The target is chloroplastic FAD synthetase 1 (RIBF1) from Arabidopsis thaliana.

Target sequence: AEGLSPVAGGIVALGKFDALHIGHRELAIQAARIGTPYLLSFVGLAEVLGWKPRAPIVAKCDRKRVLSSWASYCGNIAPVEFEIEFASVRHLNPQQFVEKLSRELRVCGVVAGENYRFGYRASGDASELVRLCKDFGISAYIINSVMDKNQVSVNTEEEDSKSKERGQVSSTRVRHALAAGDVRYVTELLGRPHRVISRTRTQDLTSKRGRISLQTSSLLNLPPGNGVYKACSLIVGDKHPISCKVIVDTSNLYIETEEERFHNSDESQEFQLLGIEFG

Starting minibinder: SLELRDLVQEYMELAEELRKLAKETGDELLKQAAEKISEAIDLLTRAYEIDGGDWELLDLVFEAMQLLDEAKRLIEQAVKT

The predicted pose of the binder on its target:
């Protein structure tokens, strides 16, 4: 009966893992130092709200690649993401949630950031998490926020508005940096180049004079803002990245390469996934 | 499904119209309704921008919805008179 849940005996990082940024990576690193690392993600919030989901920062199909890249930081154990439908837990108070972690999921410990909130009405904080975990026999570790070392920007009007921020790496900061087209800053926040995934018709992968034209509606995750990005990489299947320039506008994304022909791994498929790395 | 940005814009326009009408008529109920809509807009904006967890976002949204329901009742009361 023991170990029936997929995360039984593991160390579960708690948080909102939408960006998989360096702050999220730090939680996984700390979990891996204690035991088998998992990320516990909630899904289905937009459905609960009746809202259209926001474009994700990381494409769902790309999340495993990102987590696998963390293996070198995590003692050669890539953290595994475990998903819970938010509707099934949204009503639990903090004690009931920790009880679920202990008795149903059988986790050995949890790792959370210092600003973590949980339970009905967001009534639990990090200190309550520690107290409740002790009551239920789970180890709890609170991790300091990862700070953004590049907050030393000399912008006269913006300096006062930024003096109130804690300077921590956040998904909101990633979204703002993407919207601004600051892909170098996005790389620093994510700890990796931002990769945009397109579900592309195979016929559209045929370069015409080194140019591929994609509709932004084919993108599976959030692109950077409108602009020209000169130091990008195009990834087609498992092939070596191809250097390219990318032009982003409201309706289209144009990829320009010096390479006029592309090898596809399976030209008979109607659609293929195309990766575009910015920076 | 609704895009949050469009919903916020729609409510901002409504709040401004209510403020204008409240000023022209002296109607305290319309003024209170506009204030509740503005408060709800602040909560929805925070929900969209907050880097918090799913429970935090849900709590902000439901508080905003409660304020919008209160504003609706105030408007209905003002129209009845």
């Amino acid at each position: 009966a023991e170990g029936l849940s997929p995360v039984a005996g593991g160390i579960v990082a708690l948080g909102k893992f939408d960006a998989l940024h360096i702050g999220h990576r730090e939680l996984a690193i700390q979990a891996a130092r204690i035991g088998t690392p998992y990320l516990l993600s909630f899904v289905g919030l937009a459905e609960v709200l009746g809202w259209k989901p926001r474009a994700p920062i990381v494409a769902k199909c790309d999340r495993k690649r990102v987590l696998s890249s963390w293996a070198s930081y995590c003692g050669n154990i890539a953290p595994v993401e475990f998903e819970i439908e938010f509707a099934s837990v949204r009503h639990l108070n903090p004690q009931q949630f920790v009880e679920k972690l202990s008795r149903e999921l059988r986790v050995c410990g949890v790792v959370a950031g210092e600003n973590y909130r949980f339970g009905y009405r967001a009534s639990g904080d990090a200190s309550e998490l520690v107290r409740l975990c002790k009551d239920f026999g789970i180890s709890a570790y609170i991790i300091n926020s990862v700070m953004d070392k590049n907050q030393v920007s000399v912008n006269t009007e913006e300096e006062d508005s930024k003096s109130k921020e804690r300077g921590q790496v956040s998904s909101t900061r990633v979204r703002h940096a993407l919207a601004a087209g600051d892909v170098r800053y996005v790389t620093e926040l994510l700890g990796r180049p931002h990769r945009v995934i397109s579900r592309t018709r195979t016929q559209d992968l045929t370069s015409k004079r080194g140019r591929i034209s994609l509709q932004t509606s084919s993108l599976l995750n959030l692109p950077p803002g409108n602009g020209v990005y000169k130091a990008c990489s195009l990834i087609v299947g498992d092939k070596h990245p191809i250097s390219c320039k990318v032009i982003v506008d409201t309706s289209n994304l144009y990829i320009e390469t010096e390479e006029e022909r592309f090898h596809n791994s399976d030209e008979s498929q109607e659609f293929q996934l195309l990766g575009i790395e910015f920076g | 499904s609704l895009e949050l940005r469009d919903l916020v814009q729609e409510y901002m326009e409504l709040a401004e119209e209510l403020r204008k009408l409240a000023k022209e008529t002296g109607d305290e109920l319309l003024k209170q309704a506009a204030e509740k809509i503005s408060e709800a807009i602040d909560l929805l904006t925070r929900a969209y921008e907050i880097d918090g967890g799913d429970w935090e976002l849900l709590d902000l949204v439901f508080e905003a919805m409660q304020l919008l329901d209160e504003a609706k009742r105030l408007i209905e009361q003002a129209v009845k008179t």

All structures and binding outcomes here come from computation, with no experimental measurement behind them.

L2P/T45W, compared with the starting design, is predicted to reduce affinity slightly. In the binder's N-terminal loop, Leu2 makes a backbone-to-backbone hydrogen bond with target Lys52. Pro2 holds no steady contact, and neighbouring Ser1 also comes away from Lys52. Position 45, in the binder's second helix, has no lasting contact as either threonine or tryptophan. A looser N-terminus may explain the small loss, and the starting design remains the parent.

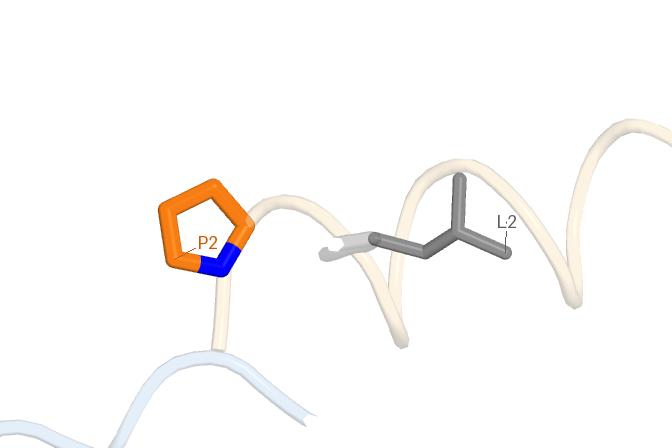
L2P, with the old binder laid onto the new pose, the old side chain gray and the new one orange; target residues, blue in these close-ups, are too distant to appear here. Dashes in these pictures mark polar contacts in a single prediction; the text follows the consensus of the predictions, so the two can differ.

With L2P/G53S on the binder, predicted affinity increases slightly relative to the parent. Gly53, in the loop before the binder's third helix, only grazes target Lys16, whereas Ser53 hydrogen-bonds to the backbone of target Arg117. Pro2 again gives up the backbone bond to target Lys52, binder Glu3 loses its salt bridge to that lysine, and binder Asp54 leaves target Phe42. Since both mutants carry L2P, the serine's new bond is a plausible source of the difference, though it isn't tested alone. This mutant becomes the parent.

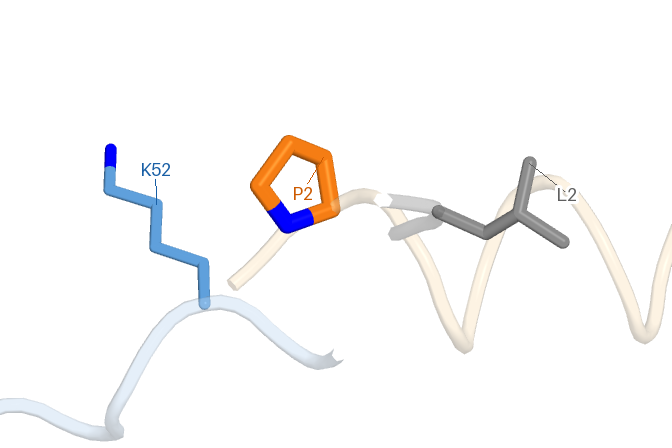
L2P beside target Lys52, with the old binder laid onto the new pose.

S53G/D59T leads to a predicted loss of affinity. Asp59, in the binder's third helix, forms a salt bridge with target Arg121. Threonine still rests against the arginine but has no charge to pair with it. The return to Gly53 removes the bond to target Arg117, while binder Asp51 loses a hydrogen bond to target Thr172 and sits near the like-charged target Asp18. These polar changes probably share the blame, and neither substitution is kept.

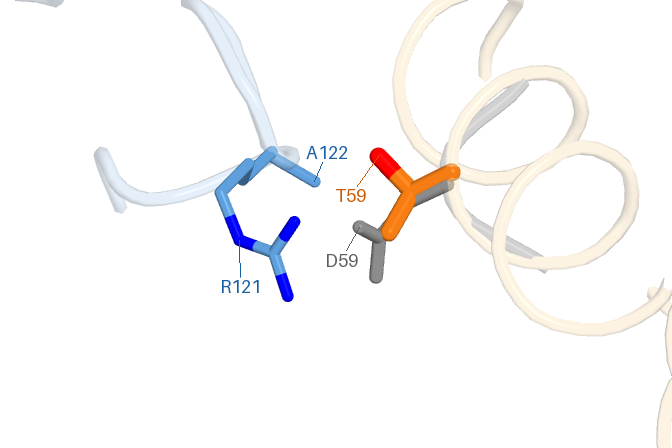
D59T with target Arg121 and Ala122.

Under S53G/L58F, the interface is expected to become weaker. Leu58, in the binder's third helix, lies against target Val48, Phe86 and Arg90. Phenylalanine keeps those partners and also reaches Leu45 and Leu49 on the target. Meanwhile, Gly53 loses the bond to target Arg117, and binder Asp51 loses its hydrogen bond to target Ser170. The extra hydrophobic contact apparently fails to offset this, or the ring may be too bulky for the site. The parent is unchanged.

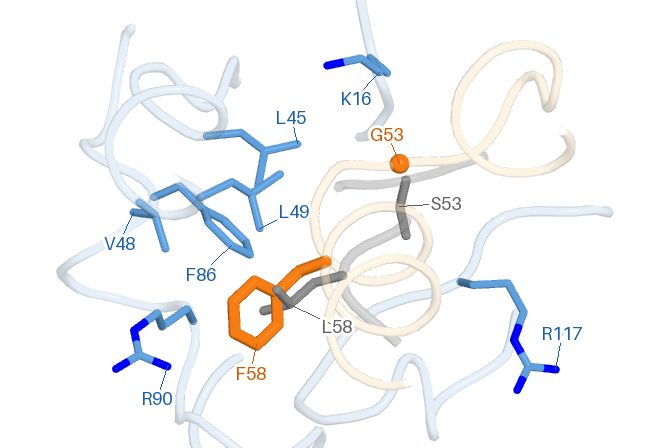
S53G/L58F with target Lys16, Leu45, Val48, Leu49, Phe86, Arg90 and Arg117.

G52S/S53G is predicted to preserve the parent's affinity. This effectively moves the serine one place back along the binder loop, where it merely brushes target Lys16, as Gly52 does. The bond to target Arg117 disappears, and binder Asp51 trades hydrogen bonds with target Ser170 and Thr172 for one with Ser171, while approaching target Asp18. Binder Glu3 regains its salt bridge to target Lys52, which may compensate. The parent stays, but Ser53 is evidently dispensable in some settings.

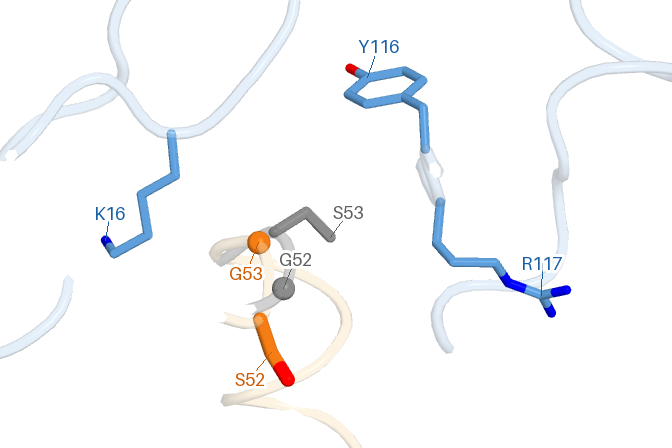
G52S/S53G near target Lys16, Tyr116 and Arg117.

With S53G/F62M on the binder, computed affinity roughly matches the parent's. Phe62, in the binder's third helix, leans on target Arg121, while Met62 finds no steady partner in this model. The bond from position 53 to target Arg117 is lost again, and binder Asp54 returns to target Phe42. The contacts don't readily explain why those losses cost so little. This mutant is set aside.

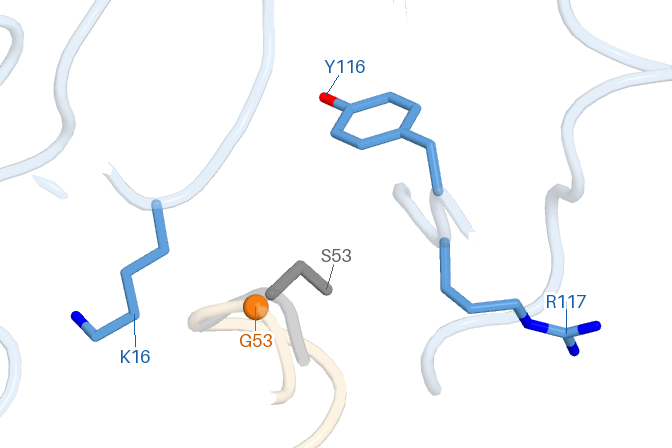
S53G near target Lys16, Tyr116 and Arg117.

L57I/F62M gives a predicted gain in affinity. Both positions are in the binder's third helix. Leu57 contacts target Leu45, and isoleucine, which branches closer to the backbone, adds target Lys16. Met62 now lies against both Tyr120 and Arg121 of the target, a reasonable place for a flexible, sulfur-containing side chain. Binder Asp54 recovers target Phe42, although binder Asp51 loses its hydrogen bond to target Ser170 and its packing against Thr172. A better fit along the helix is the likely reason, but the credit can't be divided, since the earlier F62M mutant also lacks Ser53. Both substitutions enter the parent.

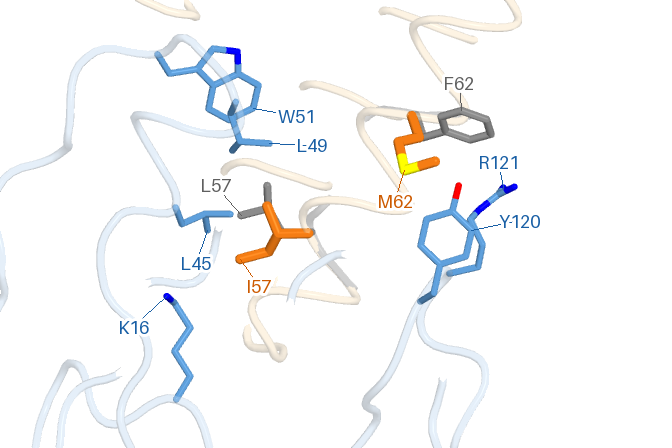
L57I/F62M with target Lys16, Leu45, Leu49, Trp51, Tyr120 and Arg121.

Under S1K/V61A, the modelled interface becomes neither stronger nor weaker. Binder Ser1 hardly reaches target Lys52, whereas the longer, positive Lys1 forms a salt bridge with target Glu47 and rests on Gly50. In the third helix, shrinking Val61 to alanine keeps contact with target Trp51 but gives up Leu49. Elsewhere, binder Pro2, Leu44 and Glu49 gain contacts, while binder Trp55 loses its packing against target Arg90. Gains and losses may simply cancel, and the parent is retained.

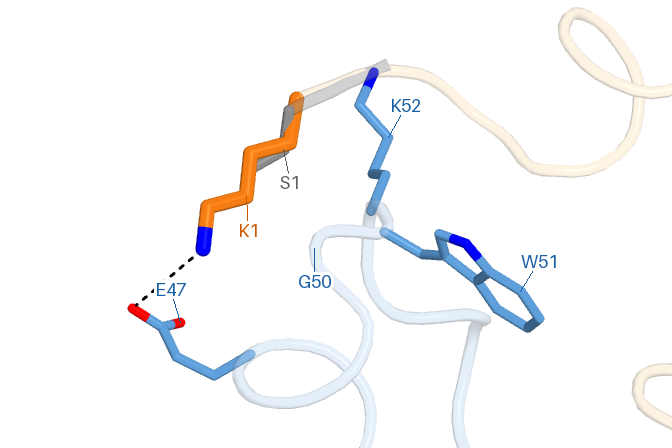
S1K with target Glu47, Gly50, Trp51 and Lys52.

E49S/D51H/I57M, compared with the parent, is predicted to reduce affinity sharply. Ser49, in the binder's second helix, keeps the backbone hydrogen bond that Glu49 makes to target Thr172. In the following loop, replacing Asp51 with histidine relieves the charge conflict with target Asp18 and adds a hydrogen bond to target Glu165, but sacrifices the bond to the backbone of target Ser171. Met57 keeps target Leu45 and swaps Lys16 for Trp51, while binder Met62 loses target Tyr120.

A small carboxylate is well suited to accepting a backbone hydrogen bond, so losing Asp51 could matter, as could the altered helix packing. With three simultaneous substitutions, the cause remains uncertain. None is carried forward.

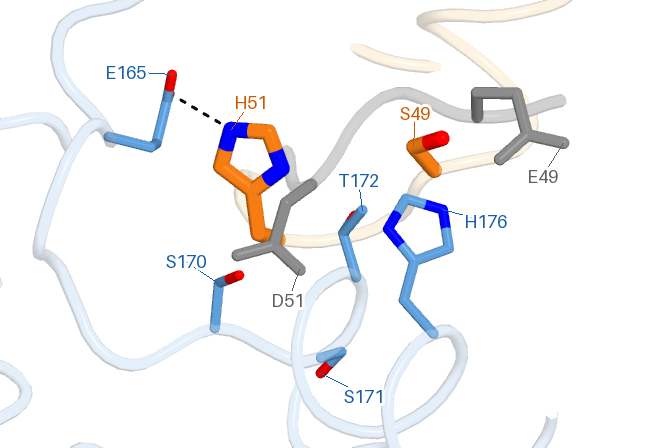
E49S/D51H with target Glu165, Ser170, Ser171, Thr172 and His176.

With D6E/Q66E on the binder, predicted affinity stays level with the parent's. Position 6, in the first helix, has no steady target contact with either acid. Gln66, in the third helix, has none either, but Glu66 forms a salt bridge with target Arg121. Binder Asp51 rearranges its contacts, and binder Trp55 stops packing against target Arg90. Surface salt bridges often add little because water competes for the charges, which may be the case here. The parent stays as it is.

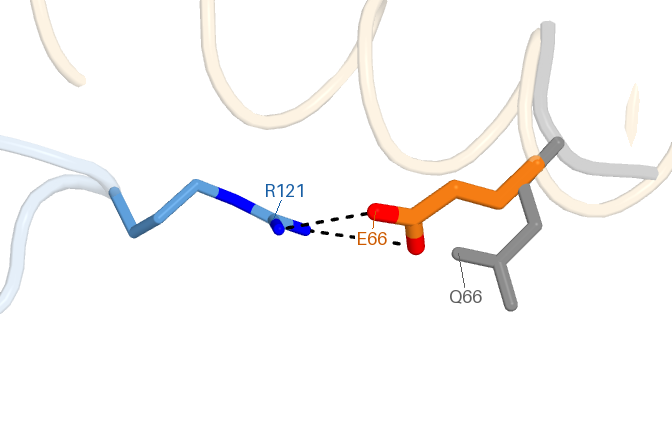
Q66E with target Arg121.

S1K/E3S comes out at predicted parity with the parent. At the binder's N-terminus, Lys1 settles against target Trp51 and Lys52, improving on the glancing contact of Ser1, but the short Ser3 largely loses the contact Glu3 has with Lys52. Binder Leu7 and Leu44 pick up target Trp51, and Pro2 bonds to the backbone of target Lys52. Against that, binder Asp54 and Met62 lose target Phe42 and Tyr120, respectively. It looks like an even trade, and it isn't adopted.

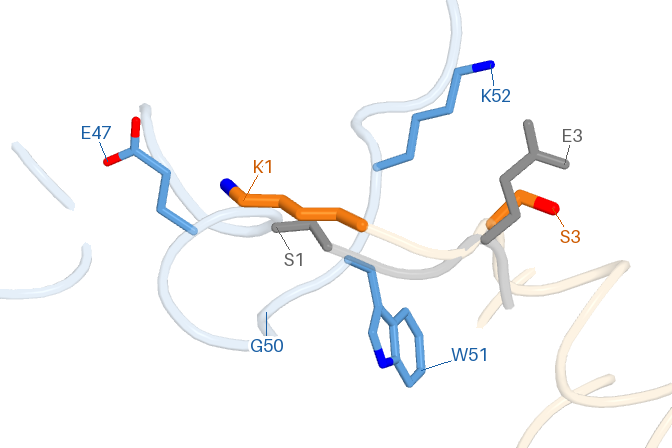
S1K/E3S with target Glu47, Gly50, Trp51 and Lys52.

Under S53G/I57L/M62L, the interface is predicted to weaken. Gly53 drops the hydrogen bond to target Arg117, Leu57 keeps target Leu45 but loses Lys16, and Leu62 only skims target Tyr120 and Arg121, perhaps because it lacks methionine's reach. New contacts from binder Ser1, Asp54 and Trp55 appear insufficient to make up the difference. This supports Ser53, Ile57 and Met62 as a set, and the parent keeps all three.

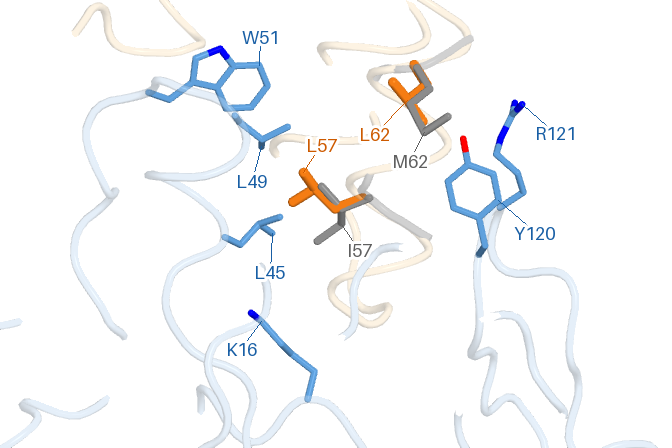
I57L/M62L with target Lys16, Leu45, Leu49, Trp51, Tyr120 and Arg121.

S1K/Q66E is predicted to enhance affinity slightly over the parent. Lys1 replaces the faint contact between binder Ser1 and target Lys52 with packing against target Gly50 and Trp51. Glu66 again forms the salt bridge to target Arg121 that neutral glutamine cannot. Each substitution has already appeared in a mutant with no net gain, but here no other contact is lost, which may let small benefits add up. This mutant becomes the parent.

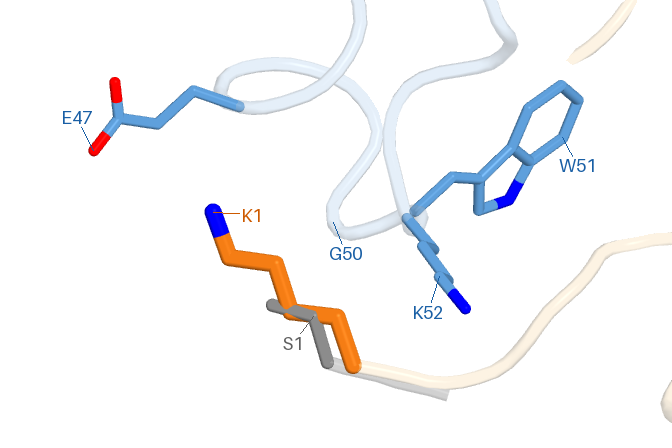
S1K beside target Glu47, Gly50, Trp51 and Lys52.

With R46Q on the binder, computed affinity is about the same as the parent's. Neither arginine nor glutamine engages the target steadily from this position in the second helix, which probably explains the tolerance. Binder Asp51 gains a backbone hydrogen bond to target Thr172 with no evident benefit, and Arg46 stays.

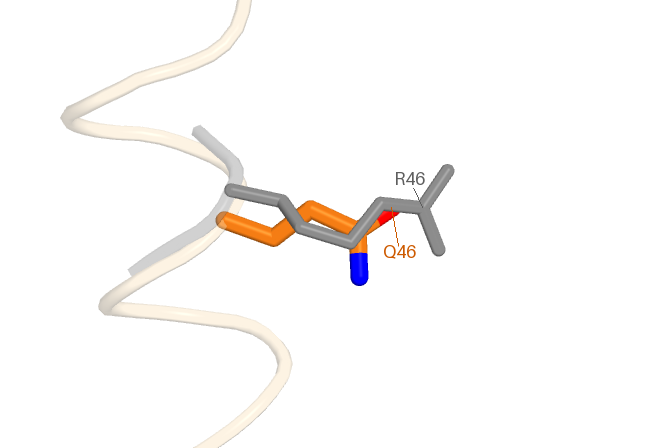
R46Q, with no target residue near enough to be drawn.

K1R yields predicted parity in affinity. Like lysine, arginine at the binder's N-terminus lies against target Gly50 and Trp51, and it also reaches Lys52. Both side chains are long and positively charged, so they seem to do much the same job. The parent keeps Lys1.

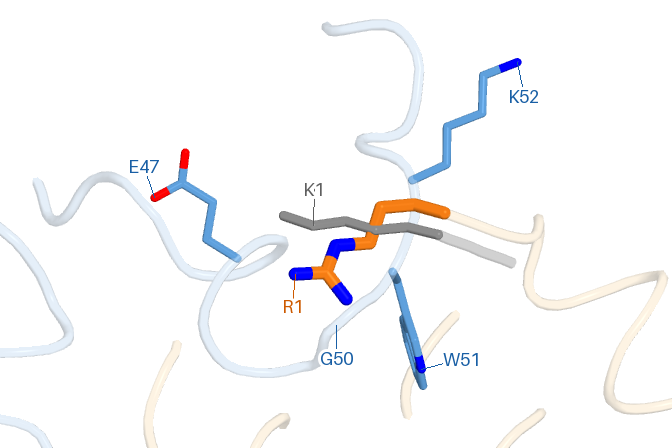
K1R with target Glu47, Gly50, Trp51 and Lys52.

The best design overall therefore carries S1K/L2P/G53S/L57I/F62M/Q66E. It is predicted to bind far better than the starting design, with moderate confidence in the modelled interface.

Final sequence: KPELRDLVQEYMELAEELRKLAKETGDELLKQAAEKISEAIDLLTRAYEIDGSDWEILDLVMEAMELLDEAKRLIEQAVKT

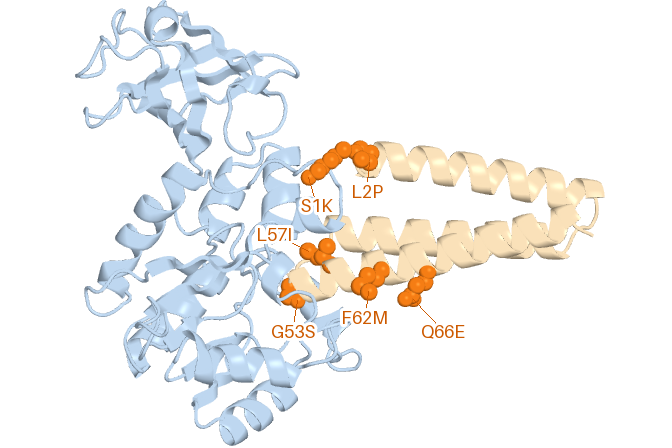
The whole final complex, with the target pale blue, the binder pale orange and the side chains that differ from the start shown as orange spheres.

For this target, the predictions favor an interface carried by the binder's third helix and the loop before it. Binder Trp55 sits in a largely aromatic site that includes target Phe42, Phe86, Phe97 and Phe118, and binder Asp54 pairs with target Lys16. Neither is substituted in any mutant, so their importance is inferred from contacts alone. Around them, the favored binder side chains are hydrophobic and moderate in size: Ile57 against target Lys16 and Leu45, Leu58 against Val48 and Phe86, Val61 against Leu49 and Trp51, and Met62 against Tyr120 and Arg121.

The predictions also favor small polar residues in the binder loop, with Asp51 and Ser53 bonding to the target backbone at Ser171 and Arg117, and acids at binder positions 59 and 66 facing target Arg121. At the binder's N-terminus, lysine and arginine serve equally well beside target Gly50 and Trp51.

The changes to avoid, each seen only in combination with others, are removing the charge at binder position 59, enlarging Leu58 to phenylalanine, putting leucine at both 57 and 62, and above all E49S/D51H/I57M. Added contacts do not reliably improve predicted binding when existing hydrogen bonds or packing are lost in exchange.